# Fitting a minibinder to a DUF86 protein

How can a small protein grip a surface where charged and greasy side chains lie side by side? This site, on a DUF86 domain-containing protein from Alphaproteobacteria, mixes arginines and acidic residues with nonpolar helical surface. The structures and binding effects described here are all computed, and only experiments could confirm them.

Target: MPPSMEDRPLDILRSTSRVLSLVERRSFDEFSQDEVRGMAAERYLERVCEAARKLPDELKQEATDIDWRKMTDFANRLRHAYHAIDVEIVWDIIHHHVPPLRSFAERRIGAANS

Starting binder, 74 residues: MNFKLTEKDKKVLRKFFQDPDANDEILKEALNIIATVSKDGSEEDFQELKKLFEEVPDPSDFVKEIMAVVAAAR

Backbone model:
Amino acid sequence: MPPSMEDRPLDILRSTSRVLSLVERRSFDEFSQDEVRGMAAERYLERVCEAARKLPDELKQEATDIDWRKMTDFANRLRHAYHAIDVEIVWDIIHHHVPPLRSFAERRIGAANS
Amino acid sequence: MNFKLTEKDKKVLRKFFQDPDANDEILKEALNIIATVSKDGSEEDFQELKKLFEEVPDPSDFVKEIMAVVAAAR
Repeated sequence: MPPSMEDRPLDILRSTSRVLSLVERRSFDEFSQDEVRGMAAERYLERVCEAARKLPDELKQEATDIDWRKMTDFANRLRHAYHAIDVEIVWDIIHHHVPPLRSFAERRIGAANS
Repeated sequence: MNFKLTEKDKKVLRKFFQDPDANDEILKEALNIIATVSKDGSEEDFQELKKLFEEVPDPSDFVKEIMAVVAAAR
């Protein structure tokens, strides 16, 4: 069976939830000082970006509160040979761009179930 | 700081080193333990962490990178 359109929102929900749990109840200063957590965040953000990339364009059009270009640009930064990503950029992605993506996935899954 | 790896911590670390993606709660707890060892841990705590890592045959690249960062901080 080929994957359904609902499989991609589940991938997004799982991956965004994992990233948000990594930074839960931490300040920027605490995050920036924890090099191990920063590495983990970047690695799991790669999974968020991949799940978002696989989202069908029809579903992306429904998500008007998501800056898809920002997510694509960040994904490109993660893939390039140099990996010194500014911790401020990582923090911004997690706190401003990941939550709307998670909320979209929750809404899509909730609509499919009701 | 009076940090010391407990047997419960070691069980968490073993599961994490075996498969960091299997369990979100293990991931969060393991990262907290590792960050504490890196920042506040004794040499004994670091050597125990390293021993637990070395017990895993064929660890993921993610776990290897974490241990390299921790080792460099020493």

Each mutant carries one replacement in the binder and is compared with the parent, the best design so far.

## The loop and the nearby part of helix 2

Q: Binder Pro20, in a loop, grazes target Tyr44. Is changing proline 20 to glutamine predicted to be deleterious to binding?

A: No, it is predicted to be advantageous, and this mutant becomes the parent. Gln20 only brushes target Tyr44 and Arg47, but elsewhere binder Asp21 now packs against target Arg18, Phe62 reaches target Met39, and Glu65 forms a salt bridge with target Arg43. Removing proline's rigid ring may let the binder settle more closely.

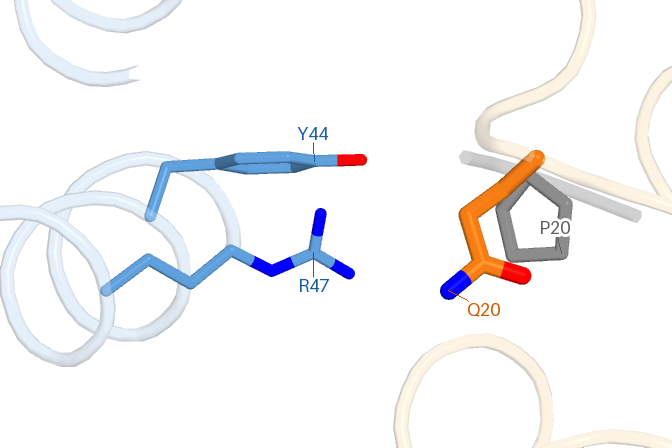
Proline 20 to glutamine near target Tyr44 and Arg47, with the old side chain gray, the new one orange and target residues blue. These views use one predicted model apiece and draw its polar contacts as dashes; some don't hold up in repeat predictions, and the text doesn't count them.

Q: Binder Leu27, in helix 2, rests against target Tyr44. Does leucine 27 to isoleucine hurt or help predicted binding?

A: It hurts badly, leaving no reliable bound arrangement. Isoleucine branches closer to the backbone, which may suit this helical position poorly.

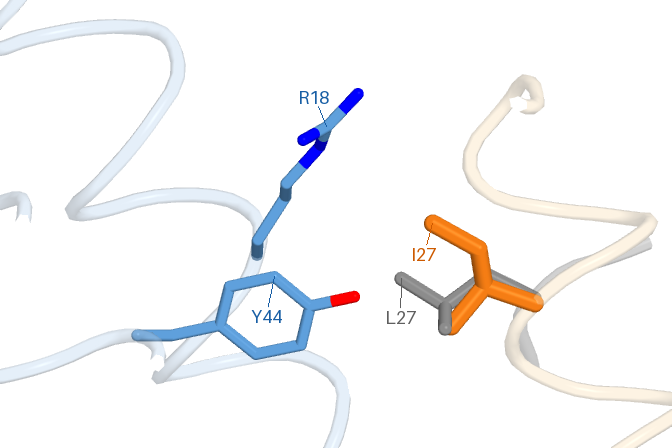
Leucine 27 to isoleucine, with target Arg18 and Tyr44.

Q: Binder Asp21, in the loop, forms salt bridges with target Arg18 and Arg47 and a hydrogen bond with Tyr44. It also packs against Arg18 and shares a backbone hydrogen bond with it. What happens to modelled binding with aspartate 21 to alanine?

A: It probably deteriorates sharply. Ala21 makes no lasting contact, and binder Phe62 loses target Met39. Binder Ala22 picks up a backbone hydrogen bond to target Arg18, apparently a poor substitute for the carboxylate.

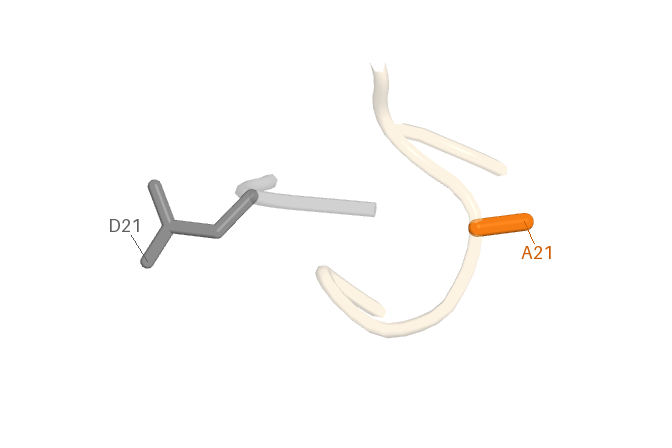
Aspartate 21 to alanine, with the old binder laid onto the new pose and no target residue near enough to draw.

Q: Binder Asp21 links target Arg18, Tyr44 and Arg47. Is aspartate 21 to tryptophan tolerated without loss of predicted affinity?

A: No, much of the predicted affinity is lost. Trp21 keeps the backbone hydrogen bond and lies against target Tyr44 and Arg47, but a neutral ring cannot form salt bridges, which likely matter more.

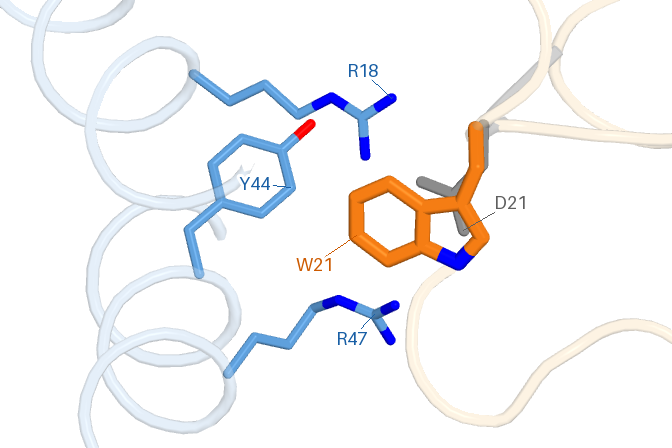
Aspartate 21 to tryptophan, with target Arg18, Tyr44 and Arg47.

Q: The parent's Asp21 pairs its charge with both of those target arginines. Is binding computed to be tighter or looser after aspartate 21 to tyrosine?

A: Far looser. Tyr21 packs against target Tyr44 and Arg47 but makes none of aspartate's polar bonds. Again, aromatic surface seems unable to replace negative charge.

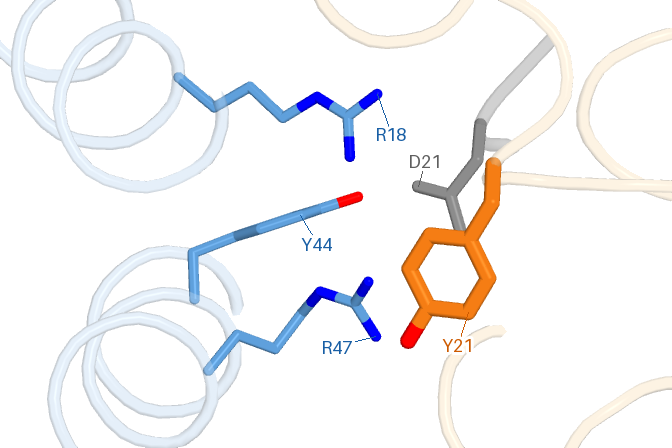
Aspartate 21 to tyrosine, with target Arg18, Tyr44 and Arg47.

## Along helix 2

Q: Binder Ala35 lightly touches target Asp34, Val36 and Arg37. Say what alanine 35 to leucine does to the predicted interaction.

A: It loosens it greatly, and no dependable pose emerges. There may be too little room for leucine, whose greasy side chain would also sit beside charged groups.

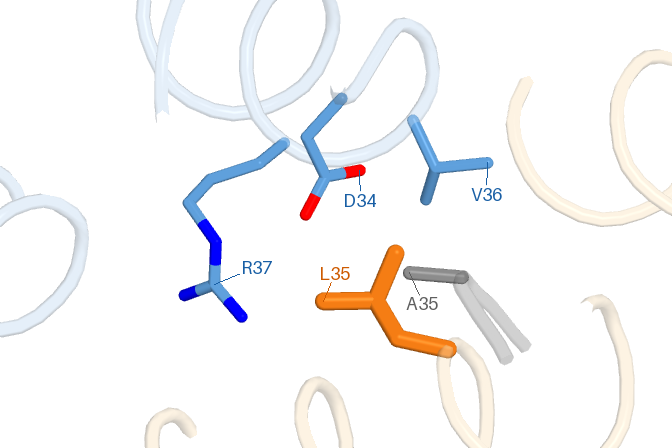
Alanine 35 to leucine, with target Asp34, Val36 and Arg37.

Q: Binder Leu31 packs against target Ala40. Is leucine 31 to arginine expected to be deleterious to binding?

A: Yes, severely, and the binder finds no convincing placement. The replacement probably forces a positive charge into a nonpolar contact, on a surface already rich in arginine.

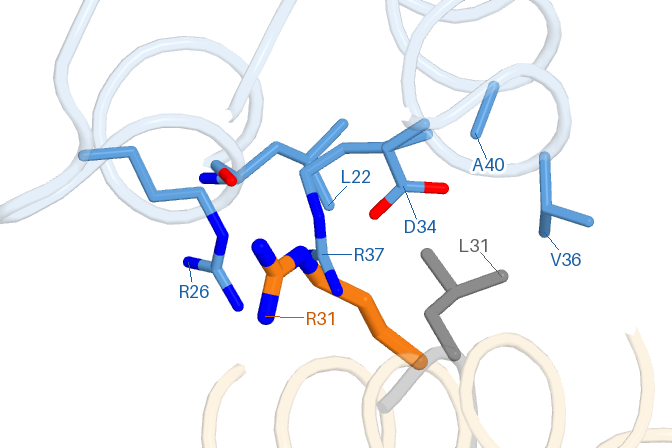
Leucine 31 to arginine, laid onto the parent's pose, with target residues including Leu22, Arg26, Arg37 and Ala40.

Q: Binder Ala35 sits just within reach of target Asp34, Val36 and Arg37. Does alanine 35 to serine hurt or help modelled binding?

A: It helps, and this mutant, carrying Gln20 and Ser35, becomes the parent. Ser35 hydrogen-bonds to target Asp34, although binder Asp21 stops packing against target Arg18. A hydroxyl plausibly satisfies the nearby acid without leucine's bulk.

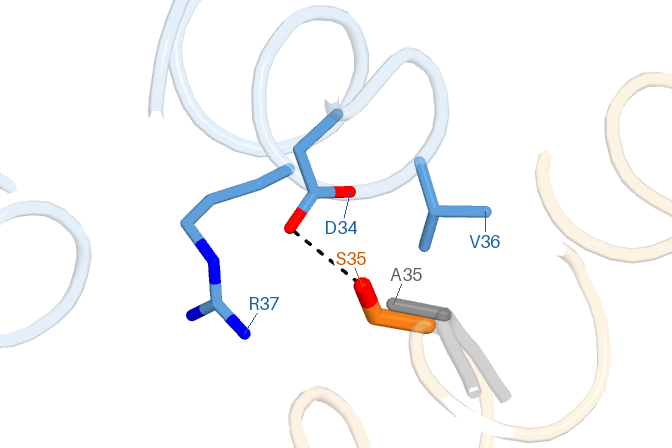
Alanine 35 to serine, with target Asp34, Val36 and Arg37.

Q: In the new parent, Leu27 still rests on target Tyr44. What happens to predicted binding with leucine 27 to isoleucine here?

A: It probably deteriorates sharply again. This time there is a pose to inspect: Ile27 packs against target Arg18 and Tyr44, while binder Asp21 loses its salt bridge and hydrogen bond to those same residues, respectively. The altered branching may disturb the neighbouring polar network.

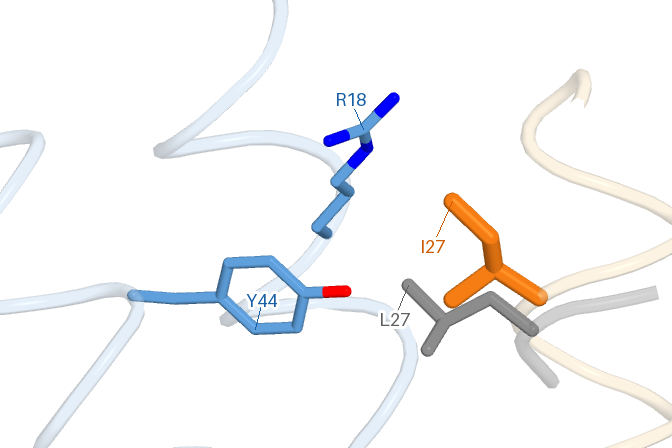
Leucine 27 to isoleucine in the Ser35 parent, with target Arg18 and Tyr44.

## Helix 4 and the loop

Q: Binder Glu65, in helix 4, packs against target Met39 and forms a salt bridge with Arg43. Is glutamate 65 to alanine tolerated without loss of computed affinity?

A: No, computed affinity falls. Ala65 still touches target Met39, but the salt bridge is gone and binder Phe62 loses its own Met39 contact. Glutamate may both pair with the arginine and steady the packing nearby.

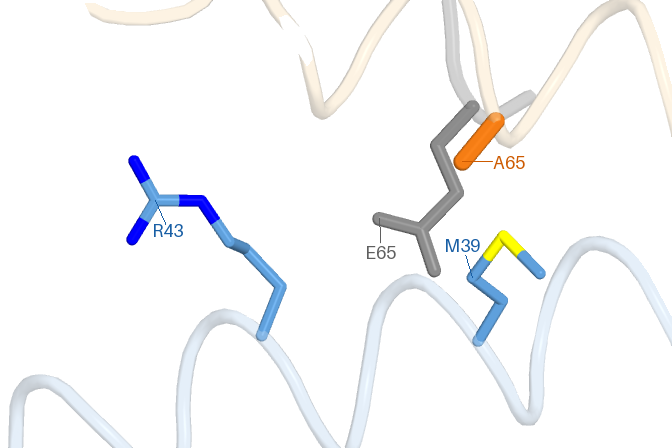
Glutamate 65 to alanine, with target Met39 and Arg43.

Q: Binder Val69, a turn further along, packs against target Glu35, Val36 and Met39. Is predicted binding tighter or looser after valine 69 to aspartate?

A: Looser. Asp69 keeps only the Met39 packing and gains a salt bridge with target Arg43. Binder Gln20 and Asp24 gain hydrogen bonds to target Tyr44 and Ser21, respectively. However, binder Asp21 loses its bridge to target Arg47, Asn32 its hydrogen bond to target Arg26, and Phe62 its contact with target Met39. The binder appears to shift, giving up more than it gains.

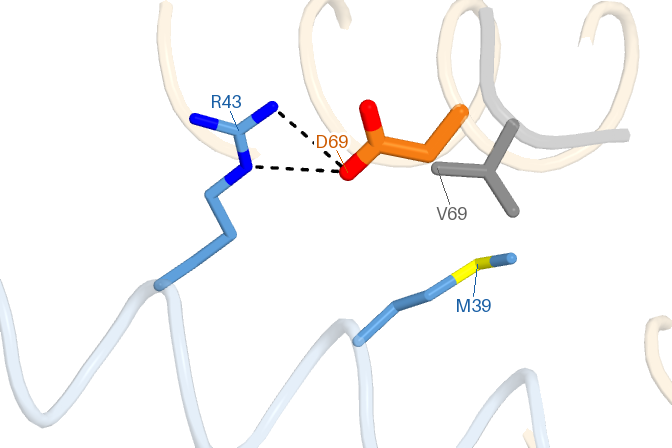
Valine 69 to aspartate, with the old binder laid onto the new pose and target Met39 and Arg43 shown.

Q: Back in the loop, binder Asp21 still bonds to target Arg18, Tyr44 and Arg47. Say what aspartate 21 to alanine does to this parent's modelled interaction.

A: It loosens it greatly. Ala21 merely skims target Arg18 and Tyr44. Binder Ser35 evidently cannot make up for the missing carboxylate.

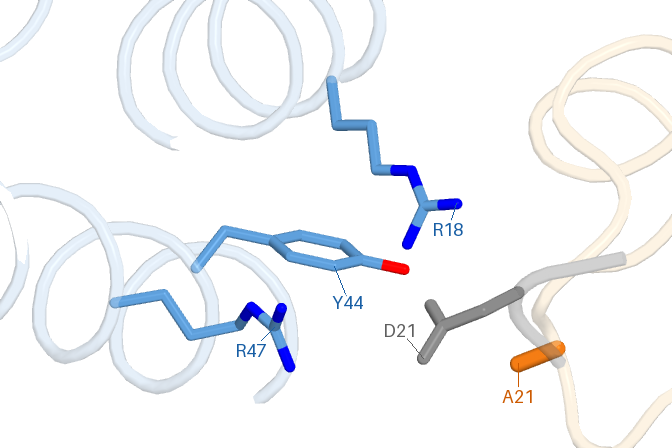
Aspartate 21 to alanine in the Ser35 parent, with target Arg18, Tyr44 and Arg47.

Q: Binder Glu65 lies on target Met39 and pairs with Arg43. Is glutamate 65 to arginine predicted to be deleterious to binding?

A: Yes, it is. Arg65 keeps the Met39 contact but cannot pair with target Arg43, while binder Phe62 and Val69 lose target Met39 and Val36, respectively. Since alanine also falls short, the missing acid may explain this without any need for repulsion.

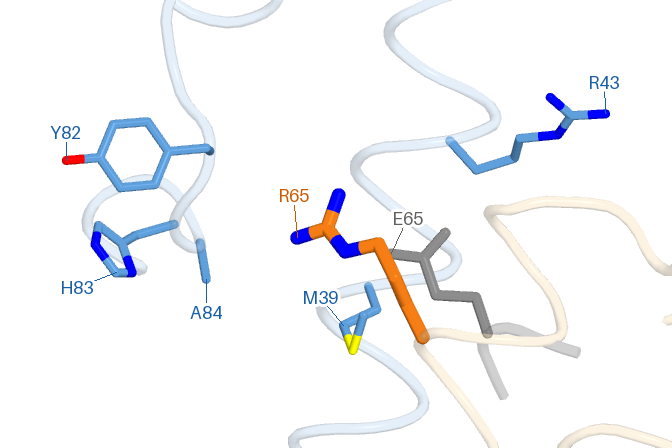
Glutamate 65 to arginine, with target Met39, Arg43, Tyr82, His83 and Ala84.

Q: Binder Asp21 holds target Arg18, Tyr44 and Arg47 through salt bridges and hydrogen bonds. Does aspartate 21 to threonine hurt or help expected binding?

A: It hurts, though the drop is smaller than those seen with alanine or the aromatics. Thr21 retains only the backbone hydrogen bond to target Arg18. Tryptophan keeps that bond too, so the contacts do not explain the milder loss.

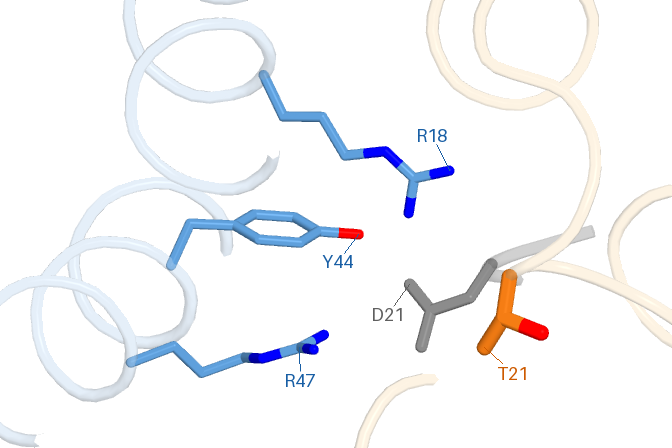
Aspartate 21 to threonine, with target Arg18, Tyr44 and Arg47.

Q: Binder Glu65 contacts target Met39 and Arg43. What happens to predicted binding with glutamate 65 to tyrosine?

A: It probably deteriorates sharply. Tyr65 packs against target Met39, but the salt bridge and binder Phe62's contact with Met39 vanish. Alanine loses the same contacts, so the extra cost is unexplained, though the bulky ring may fit poorly.

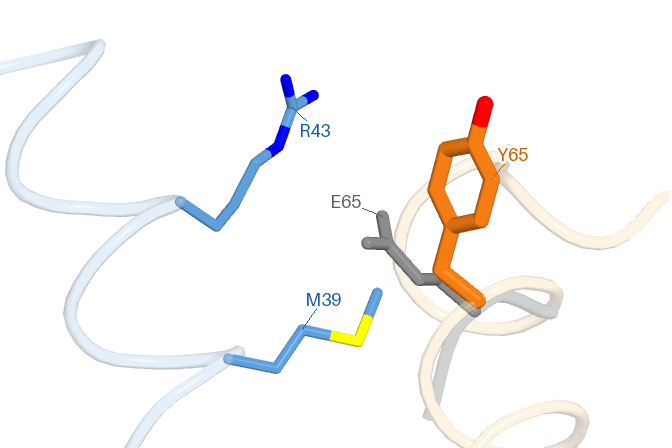
Glutamate 65 to tyrosine, with target Met39 and Arg43.

Q: Binder Ile66, in helix 4, packs against target Met39. Is isoleucine 66 to glutamate tolerated without loss of modelled affinity?

A: No, the modelled loss is large, and no trustworthy complex forms. Burying a carboxylate against nonpolar surface is the likely cost.

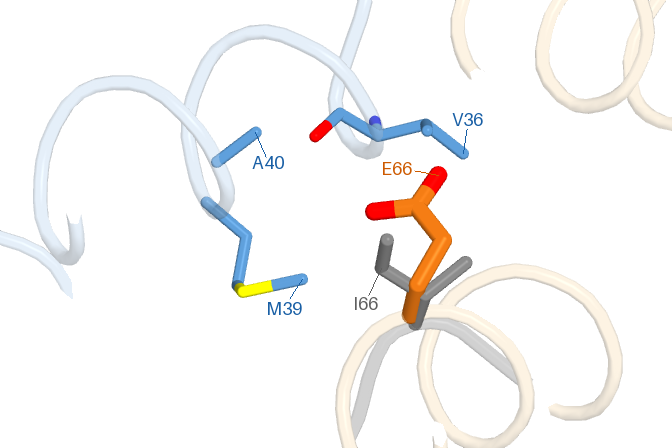
Isoleucine 66 to glutamate, laid onto the parent's pose, with target Val36, Met39 and Ala40.

Q: Binder Phe62, also in helix 4, nestles among target Met39, Ala40, Arg43 and Tyr44. Is computed binding tighter or looser after phenylalanine 62 to lysine?

A: Far looser, with the binder's position left uncertain. Lysine probably fails to fill the ring's space, and it would bring positive charge near target Arg43.

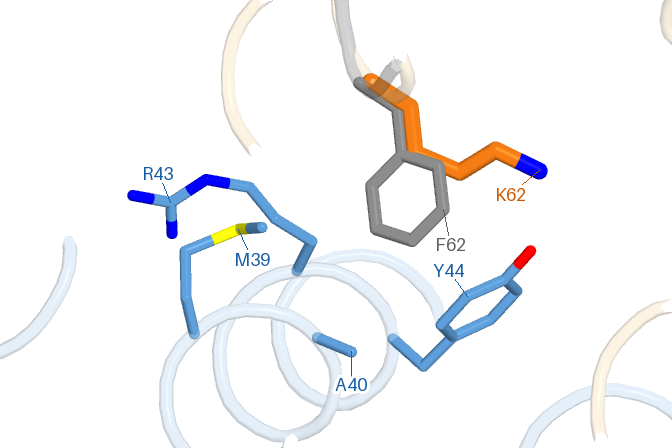
Phenylalanine 62 to lysine, laid onto the parent's pose, with target Met39, Ala40, Arg43 and Tyr44.

Q: The ring of binder Phe62 spans target Met39, Ala40, Arg43 and Tyr44. Say what phenylalanine 62 to tyrosine does to the predicted interaction.

A: It loosens it greatly, again leaving no reliable pose. Tyrosine adds just a hydroxyl, so being aromatic is not enough. The site seems to need a snug, wholly nonpolar ring.

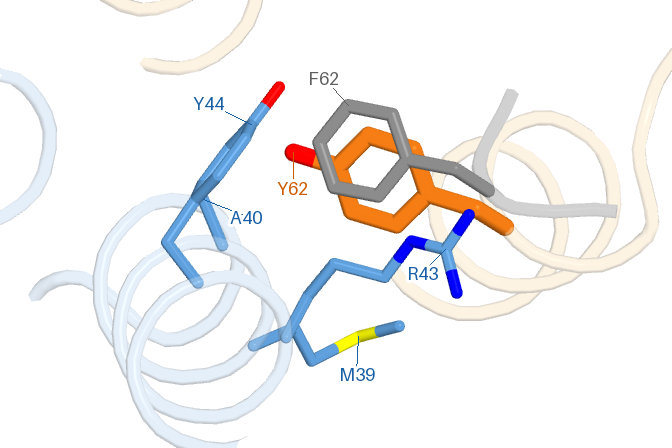
Phenylalanine 62 to tyrosine, with target Met39, Ala40, Arg43 and Tyr44.

## What this target wants

The best design combines proline 20 to glutamine with alanine 35 to serine. It is predicted to bind far better than the starting binder, with a confidently modelled interface.

Final binder: MNFKLTEKDKKVLRKFFQDQDANDEILKEALNIISTVSKDGSEEDFQELKKLFEEVPDPSDFVKEIMAVVAAAR

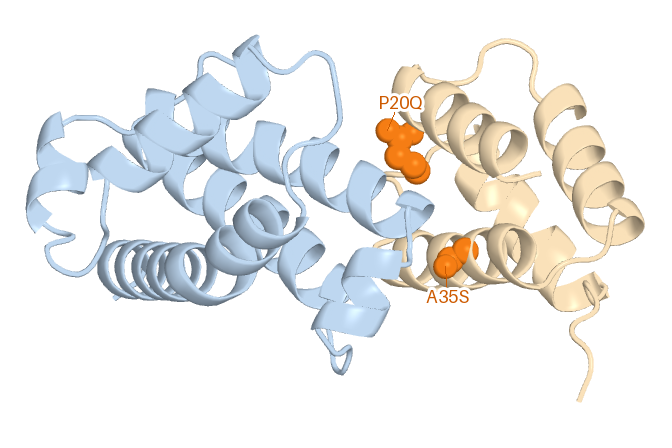
The whole final complex, with the target pale blue, the binder pale orange and the side chains that differ from the start as orange spheres.

The predictions favor acids facing the target's arginines: binder Asp21 at Arg18 and Arg47, and Glu65 at Arg43. They also favor nonpolar packing of a particular shape, with binder Phe62 among target Met39, Ala40, Arg43 and Tyr44, Leu27 on Tyr44, Leu31 on Ala40, and Ile66 and Val69 on Met39. A small hydrogen-bond donor at binder position 35 suits target Asp34, and glutamine does better than proline at 20, probably indirectly.

Other contacts persist but go untested. Binder Asp24 pairs with target Arg18, Lys28 with target Glu24, and Asn32 with target Arg26 and Arg37, while Ile34 packs against target Val36.

The predictions disfavor removing the acids at binder positions 21 and 65, adding charge at 31, 62, 66 or 69, and placing a bulky leucine at 35. Even close substitutes, isoleucine at 27 and tyrosine at 62, carry large predicted costs.